Client: Which surface does my minibinder cover on its target, a bacterial UPF0175 family protein?

Target sequence: MVIKSEWEINQLIRAGLYSDPDAVLRSALNALFVLHPEQKLQMIIAAYRVGDISLGKAAELLGISSEEMKDQFRQAGVPVHLGPQSVEELKKEITAFESTDTDHL

Starting binder: SDEERARRTLRRLQLQMRKFVLEQVEKRVAAAGGGLTEAEIRAFLQDLYQRAMDAAWRVHSADPLDPDIEDRLQAALEALV

Predicted complex (target, then binder):
């Protein structure tokens, strides 16, 4: 049961309702997030936890203020990382990134 | 694969932006001649760090395999200050 979605996407394009598969996907994702806003939040939380986006970018993607984003993270049990607390912590981050890059074979 | 190279490049950009932030914080502290509290330093650091991280994410997302990507990030970082 793999992909009735591919067939449906192609039929939507063939019917002239969408210009290409990306248009179908964007529309479908927008509808999904309207019906299930919690899934958009979970996606943003996951990206934030792995360091792919900042708190400010997370807020921008969700269309809320940075303060509201902090509240959402706290409510979900996500530690709010504002970045290093000091110059010393920033230096430790830099050292850690350099060690990982230099540990290649 | 292109995805592995894009991830390695993102990691390089994350290092680049951190070094930029450190340089700017040290410059700001030196210019203040000891006049900044630890809380003021932390606020400046964290604000710049967040904006620099956004710049790295934006530059990477636009074209992760651009051979000039480090130069593009540097220009974006310098625009923050």

Consultant: Binder helix 1 lies along the target helix bearing L90, I94 and F97. Helix 2 follows the target loop from L82 to S86 and reaches toward S54. All structures and binding effects here are predictions from computer models, not measurements.

Client: Each step edits the current lead, initially the starting binder. Would it bind better or worse after R to H at position 8, L to D at 15 and D to E at 54?

Consultant: Worse, apparently, in the model. Binder L15 rests against target I94, F97 and E98, whereas D15 keeps only F97 and puts negative charge near E98. E54 loses the hydrogen bond to target S54, and H8 only grazes the target. No swap can be blamed individually.

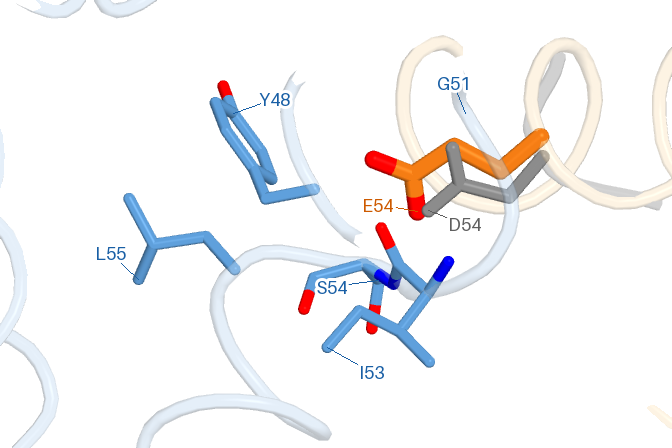
D to E at position 54 near target Y48, G51 and S54, with the old side chain gray, the new one orange and target residues blue. Dashes in these pictures mark polar contacts in a single prediction; only those that persist from model to model count as bonds in the text.

Client: What is the expected outcome of E to A at position 4?

Consultant: Probably unchanged binding. Neither side chain at this helix 1 position keeps contact with the target.

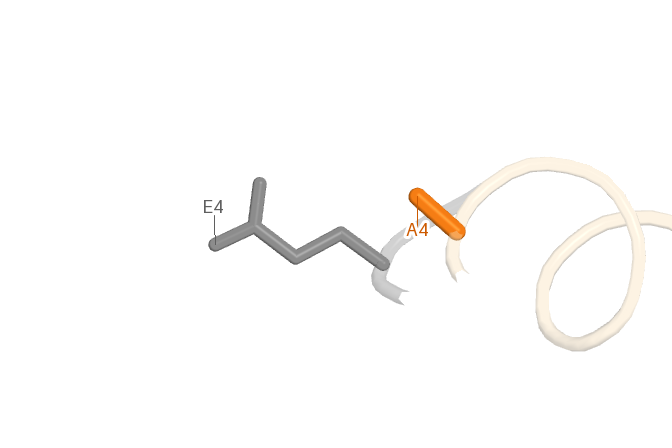
E to A at position 4, with no target residue close enough to show.

Client: Are L to T at position 15, K to E at 19 and D to N at 54 harmful or helpful together?

Consultant: Helpful, by prediction, so this becomes the current lead. The binder shifts, and N54 trades target S54 for contact with Y48 and a hydrogen bond to its backbone, while binder D47 bonds to S54. That may offset the costs in helix 1, where T15 only brushes target F97 and E19 replaces a salt bridge to E98 with like charges.

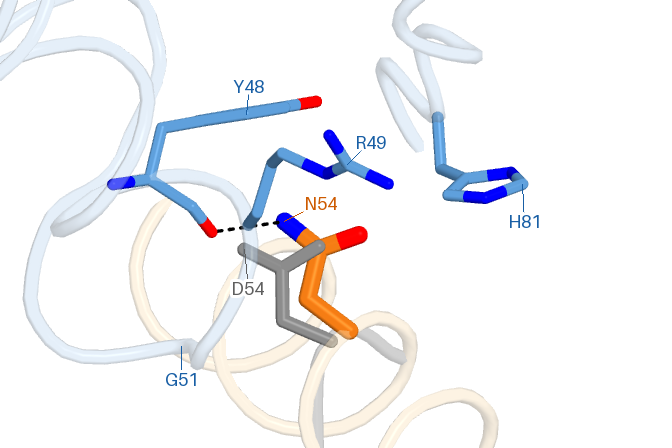
D to N at position 54, with target Y48, R49 and G51.

Client: Would ordering R to Y at position 42 give me a better binder?

Consultant: No, a predicted equivalent. Both side chains lean from helix 2 against target Q85, so that contact seems not to need a charge.

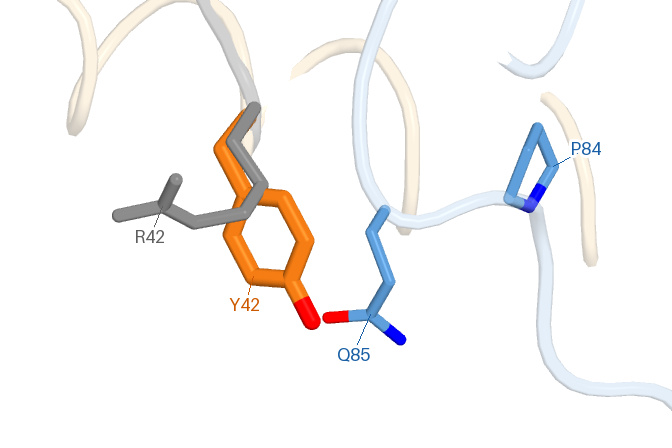
R to Y at position 42, beside target P84 and Q85.

Client: Does the variant with N to D at position 54 hold the target more tightly?

Consultant: Seemingly not; its modelled grip loosens. The binder shifts as D54 leaves target Y48 for S54, and binder D47 loses its own bond to S54. Asparagine's amide can donate a hydrogen bond to a backbone carbonyl, which aspartate cannot, and that may matter here.

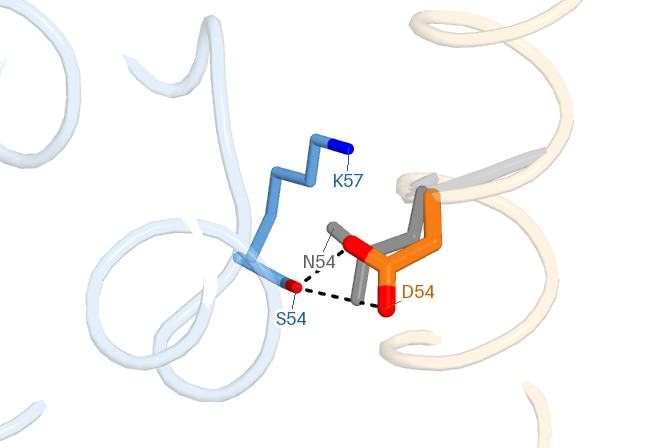
N to D at position 54, with target S54 and K57.

Client: True or false: with R to K at positions 8 and 18, and N to Q at 54, binding stays about equal?

Consultant: False; predicted binding is far worse. Position 8 stays off the target. K18 keeps the salt bridge to target E93 but loses arginine's contact with F97. The longer Q54 leaves target Y48 for G51 and the I53 backbone. Either change could contribute.

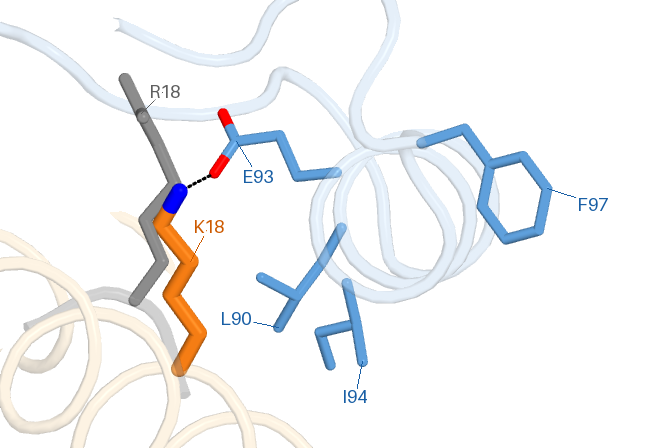
R to K at position 18, among target L90, E93, I94 and F97.

Client: Would it bind better or worse after V to L at position 21?

Consultant: Worse, the model suggests. Both residues touch target L90, but with leucine present, binder Y49 loses L90 and its hydrogen bond to target E93. The extra bulk may crowd the tyrosine out.

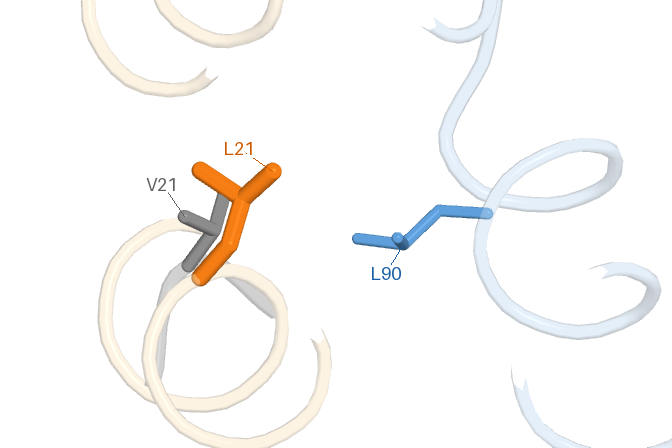
V to L at position 21, against target L90.

Client: What should I expect from M to R at position 53?

Consultant: Probably unchanged binding. Arginine lies against target H81 as methionine does, and its charge finds no salt bridge.

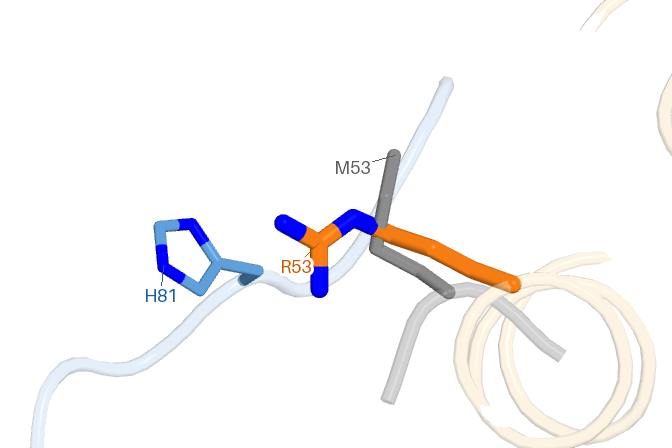
M to R at position 53, beside target H81.

Client: Are R to N at position 8, I to L at 41 and N to Q at 54 harmful or helpful?

Consultant: Apparently harmful to predicted binding. Position 8 remains out of contact, and either residue at 41 just skims target V87. Q54 again gives up target Y48 for G51, making the longer amide the likeliest cause, though it is not tested alone.

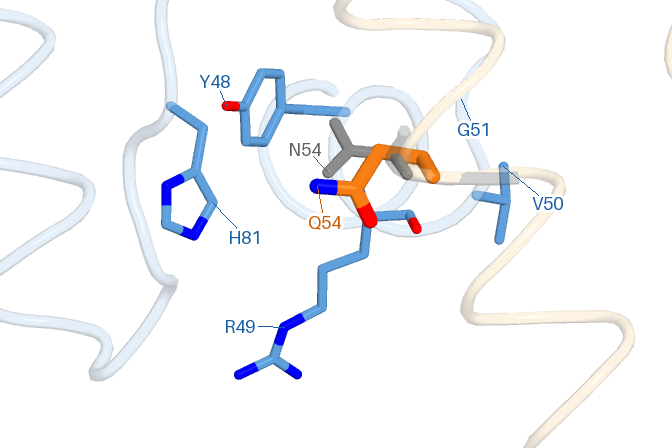
N to Q at position 54, with target Y48, G51 and H81.

Client: Would ordering V to F at position 21, L to E at 22 and R to D at 42 get me a better binder?

Consultant: No, one predicted to be far worse. The model cannot place it reliably, so its contacts are unknown. In the current lead, V21 and L22 cover target L90, L22 also meets K91 and I94, and R42 meets Q85. A large ring and a charge plausibly disrupt that hydrophobic patch.

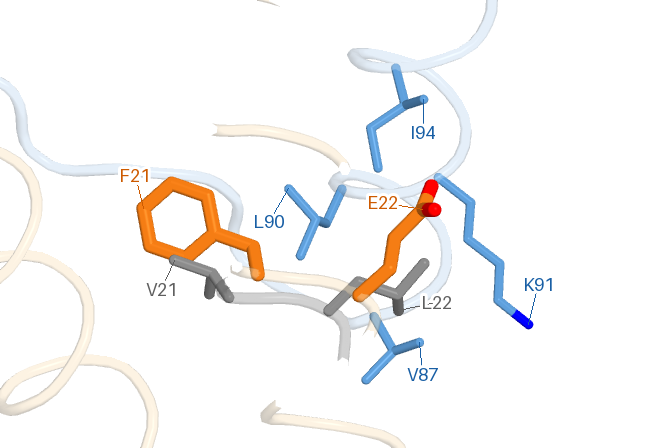
L to E at position 22 and V to F at 21, near target V87, L90, K91 and I94.

Client: Does R to G at position 42 tighten the hold?

Consultant: Seemingly yes, in the model, making it the current lead. Glycine hardly reaches target Q85, but binder Q46 now nestles against P84 and Q85 and moves its backbone hydrogen bond from P84 to G83. Removing the side chain may give Q46 room to settle.

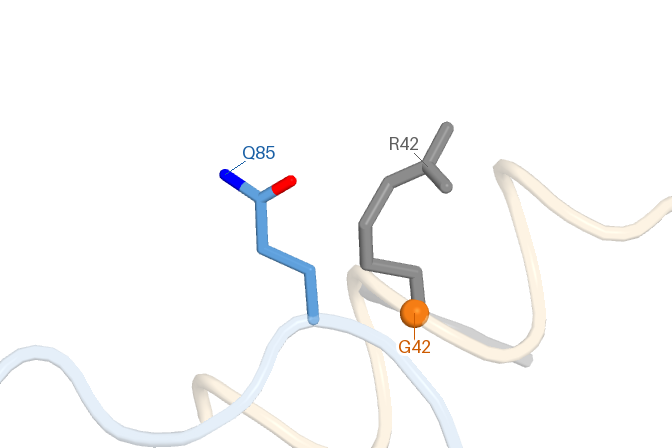
R to G at position 42, beside target Q85.

Client: True or false: N to D at position 54 leaves this lead binding about equally?

Consultant: False; it is expected to bind far worse. D54 bonds to target S54 and the G56 backbone but abandons Y48. Binder D47 loses target S54, and Q46 loses G83 and P84, so the disturbance seems to spread along helix 2.

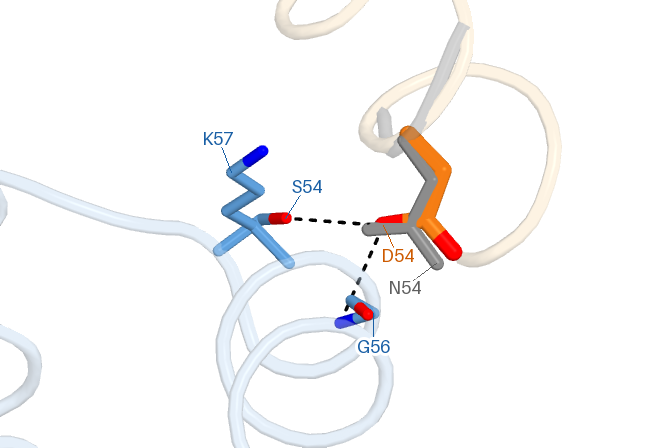
N to D at position 54, with target S54, G56 and K57.

Client: Better or worse after R to I at position 51?

Consultant: Worse, apparently, as modelled. Binder R51 stretches along target G51, D52 and I53, while the shorter, branched isoleucine reaches only I53. Binder N54 also loses target Y48, so arginine's reach may steady this region.

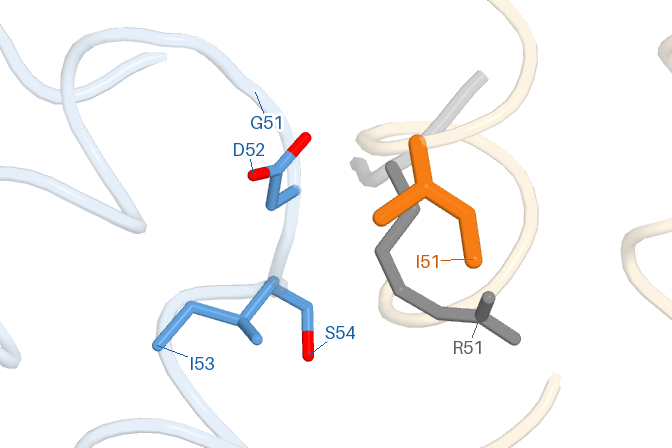
R to I at position 51, along target G51, D52 and I53.

Client: What is the expected outcome of Q to Y at position 46, D to Y at 47 and R to H at 51?

Consultant: Probably greatly diminished binding, with no dependable arrangement to inspect. In the current lead, Q46 bonds to the target's G83 backbone, D47 bonds to S54, and R51 lines G51 to I53. Rings may fit these polar sites poorly, but their effects cannot be separated.

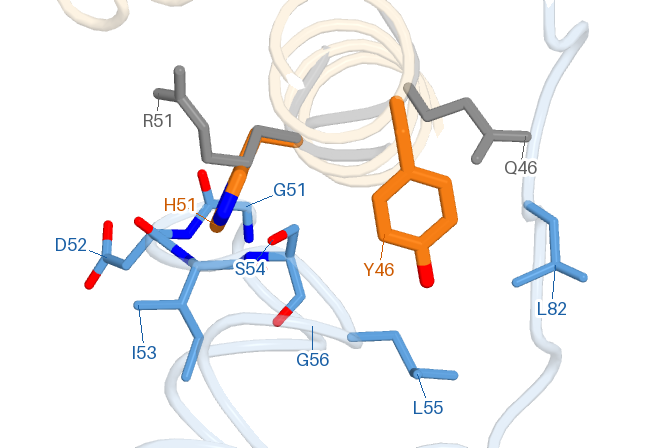
Q to Y at position 46 and R to H at 51, near target G51 to G56 and L82.

Client: Are G to R at position 42, N to D at 54 and R to D at 58 harmful or helpful?

Consultant: Helpful, the prediction says, and all carry forward. The binder shifts, and D58 forms a salt bridge with target K57, where R58 contacts V50. D54 leaves target Y48 to bond with S54 and touch K57, while R42 regains Q85. Only position 58 separates this from the first N to D variant, which scores below an earlier lead, so D58 appears to make this arrangement pay.

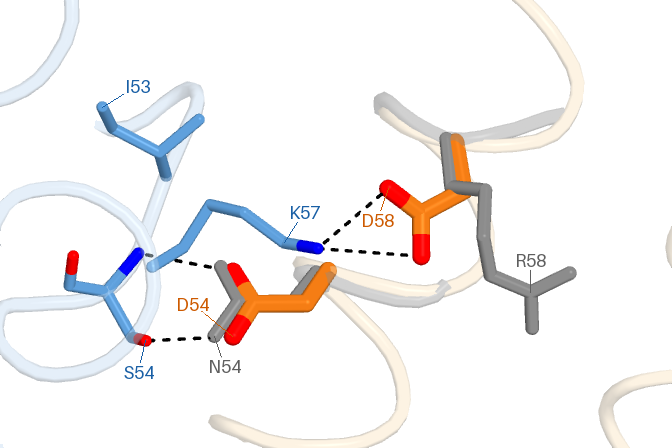
N to D at position 54 and R to D at 58, with target I53, S54 and K57.

Client: Would ordering A to D at position 43 give me a better binder?

Consultant: No, an equivalent one by prediction. Although it sits in helix 2, neither residue engages the target.

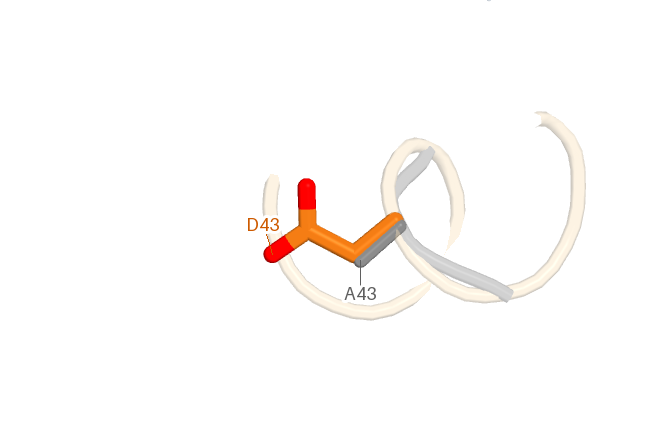
A to D at position 43, with no target residue near enough to show.

Client: Do R to F at position 42, D to S at 54 and D to A at 58 tighten the hold?

Consultant: Seemingly not; the predicted grip loosens greatly. F42 still meets target Q85, but A58 cannot pair with K57, and binder S54 turns to the target's Y48 backbone as the binder shifts. Losing the acidic pair is the likely reason.

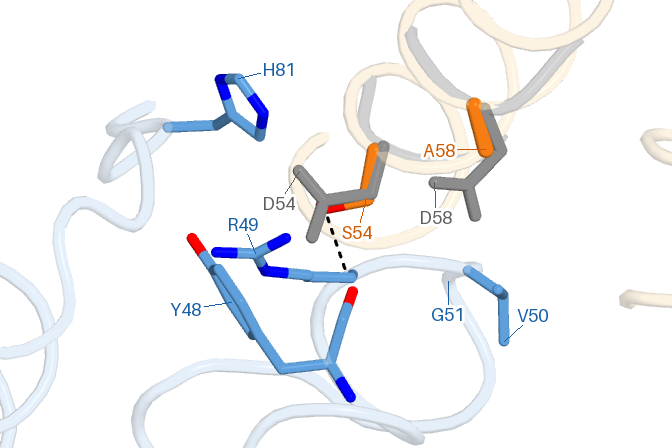
D to S at position 54 and D to A at 58, near target Y48, R49 and V50.

Client: True or false: T to F at position 15, E to D at 26 and D to L at 54 leave binding about equal?

Consultant: False; computed binding is far worse. F15 reaches target I94, F97 and E98, much more than threonine does. But the shorter D26 loses the salt bridge to target K91, and L54 touches I53 and S54 without aspartate's hydrogen bonds. The binder shifts, and the added nonpolar contact apparently cannot compensate.

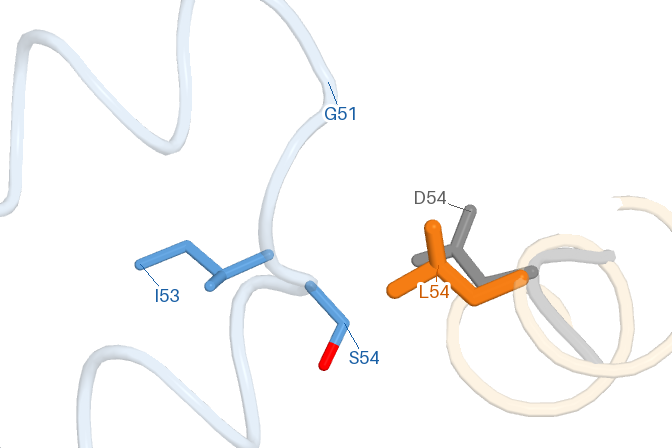
D to L at position 54, with target G51, I53 and S54.

Client: Better or worse after R to I at position 11, L to W at 22 and E to W at 26?

Consultant: Far worse, by prediction. I11 keeps only a light touch on target F97, W22 trades I94 for V87, and W26 forfeits the K91 salt bridge without gaining steady contact. Binder Q46 and Q50 also lose bonds to the target's backbone, perhaps because the bulk unseats helix 2.

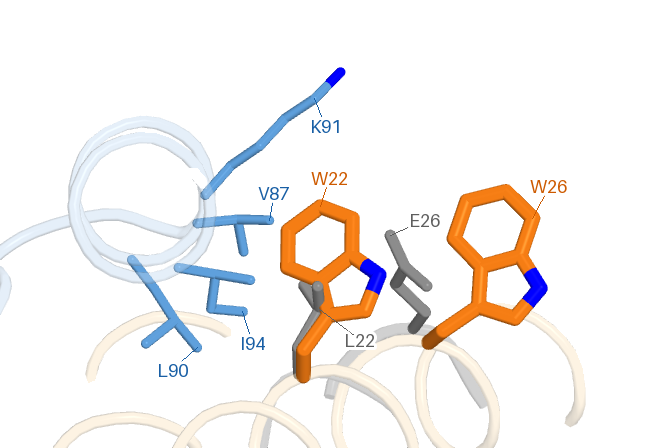
L to W at position 22 and E to W at 26, near target V87, L90, K91 and I94.

Client: Which design comes out best overall?

Consultant: The one from the step that introduces D58: SDEERARRTLRRLQTQMREFVLEQVEKRVAAAGGGLTEAEIRAFLQDLYQRAMDAAWDVHSADPLDPDIEDRLQAALEALV

It has a confidently modelled interface and is predicted to bind far better than the start. The net swaps are L to T at position 15, K to E at 19 and R to D at 58.

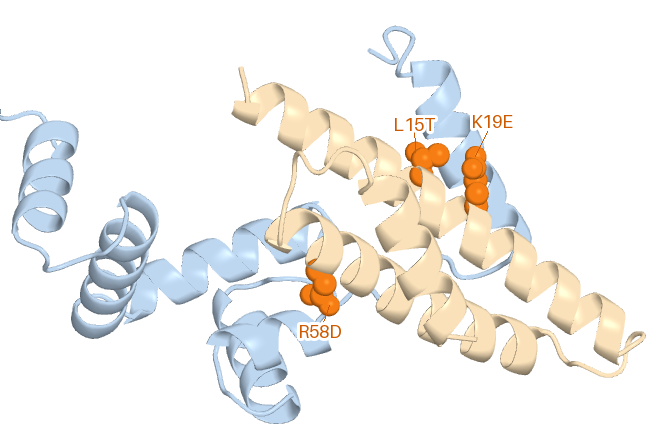
The final complex, with the target pale blue, the binder pale orange and side chains that differ from the start as orange spheres.

Client: So what does this target want from a binder?

Consultant: The predictions favor modest hydrophobic side chains, binder V21 and L22, over the target patch around L90 and I94, flanked by salt bridges from binder R18 to target E93 and binder E26 to target K91. In helix 2, they favor Y49 bonding to target E93, and the amides Q46 and Q50 bonding to the target backbone from L82 to P84. Further along, they favor acidic D54 and D58 together, facing target S54 and K57. With arginine at 58, asparagine does better at 54.

Binder positions 4 and 43 tolerate the swaps tried, and 42 accepts several side chains. The predictions argue against extra bulk at 21 and, in earlier leads, isoleucine at 51. Less certainly, because those swaps come in groups, they disfavor tryptophan or charge at 22, rings at 46 and 47, and losing the salt bridge at 26.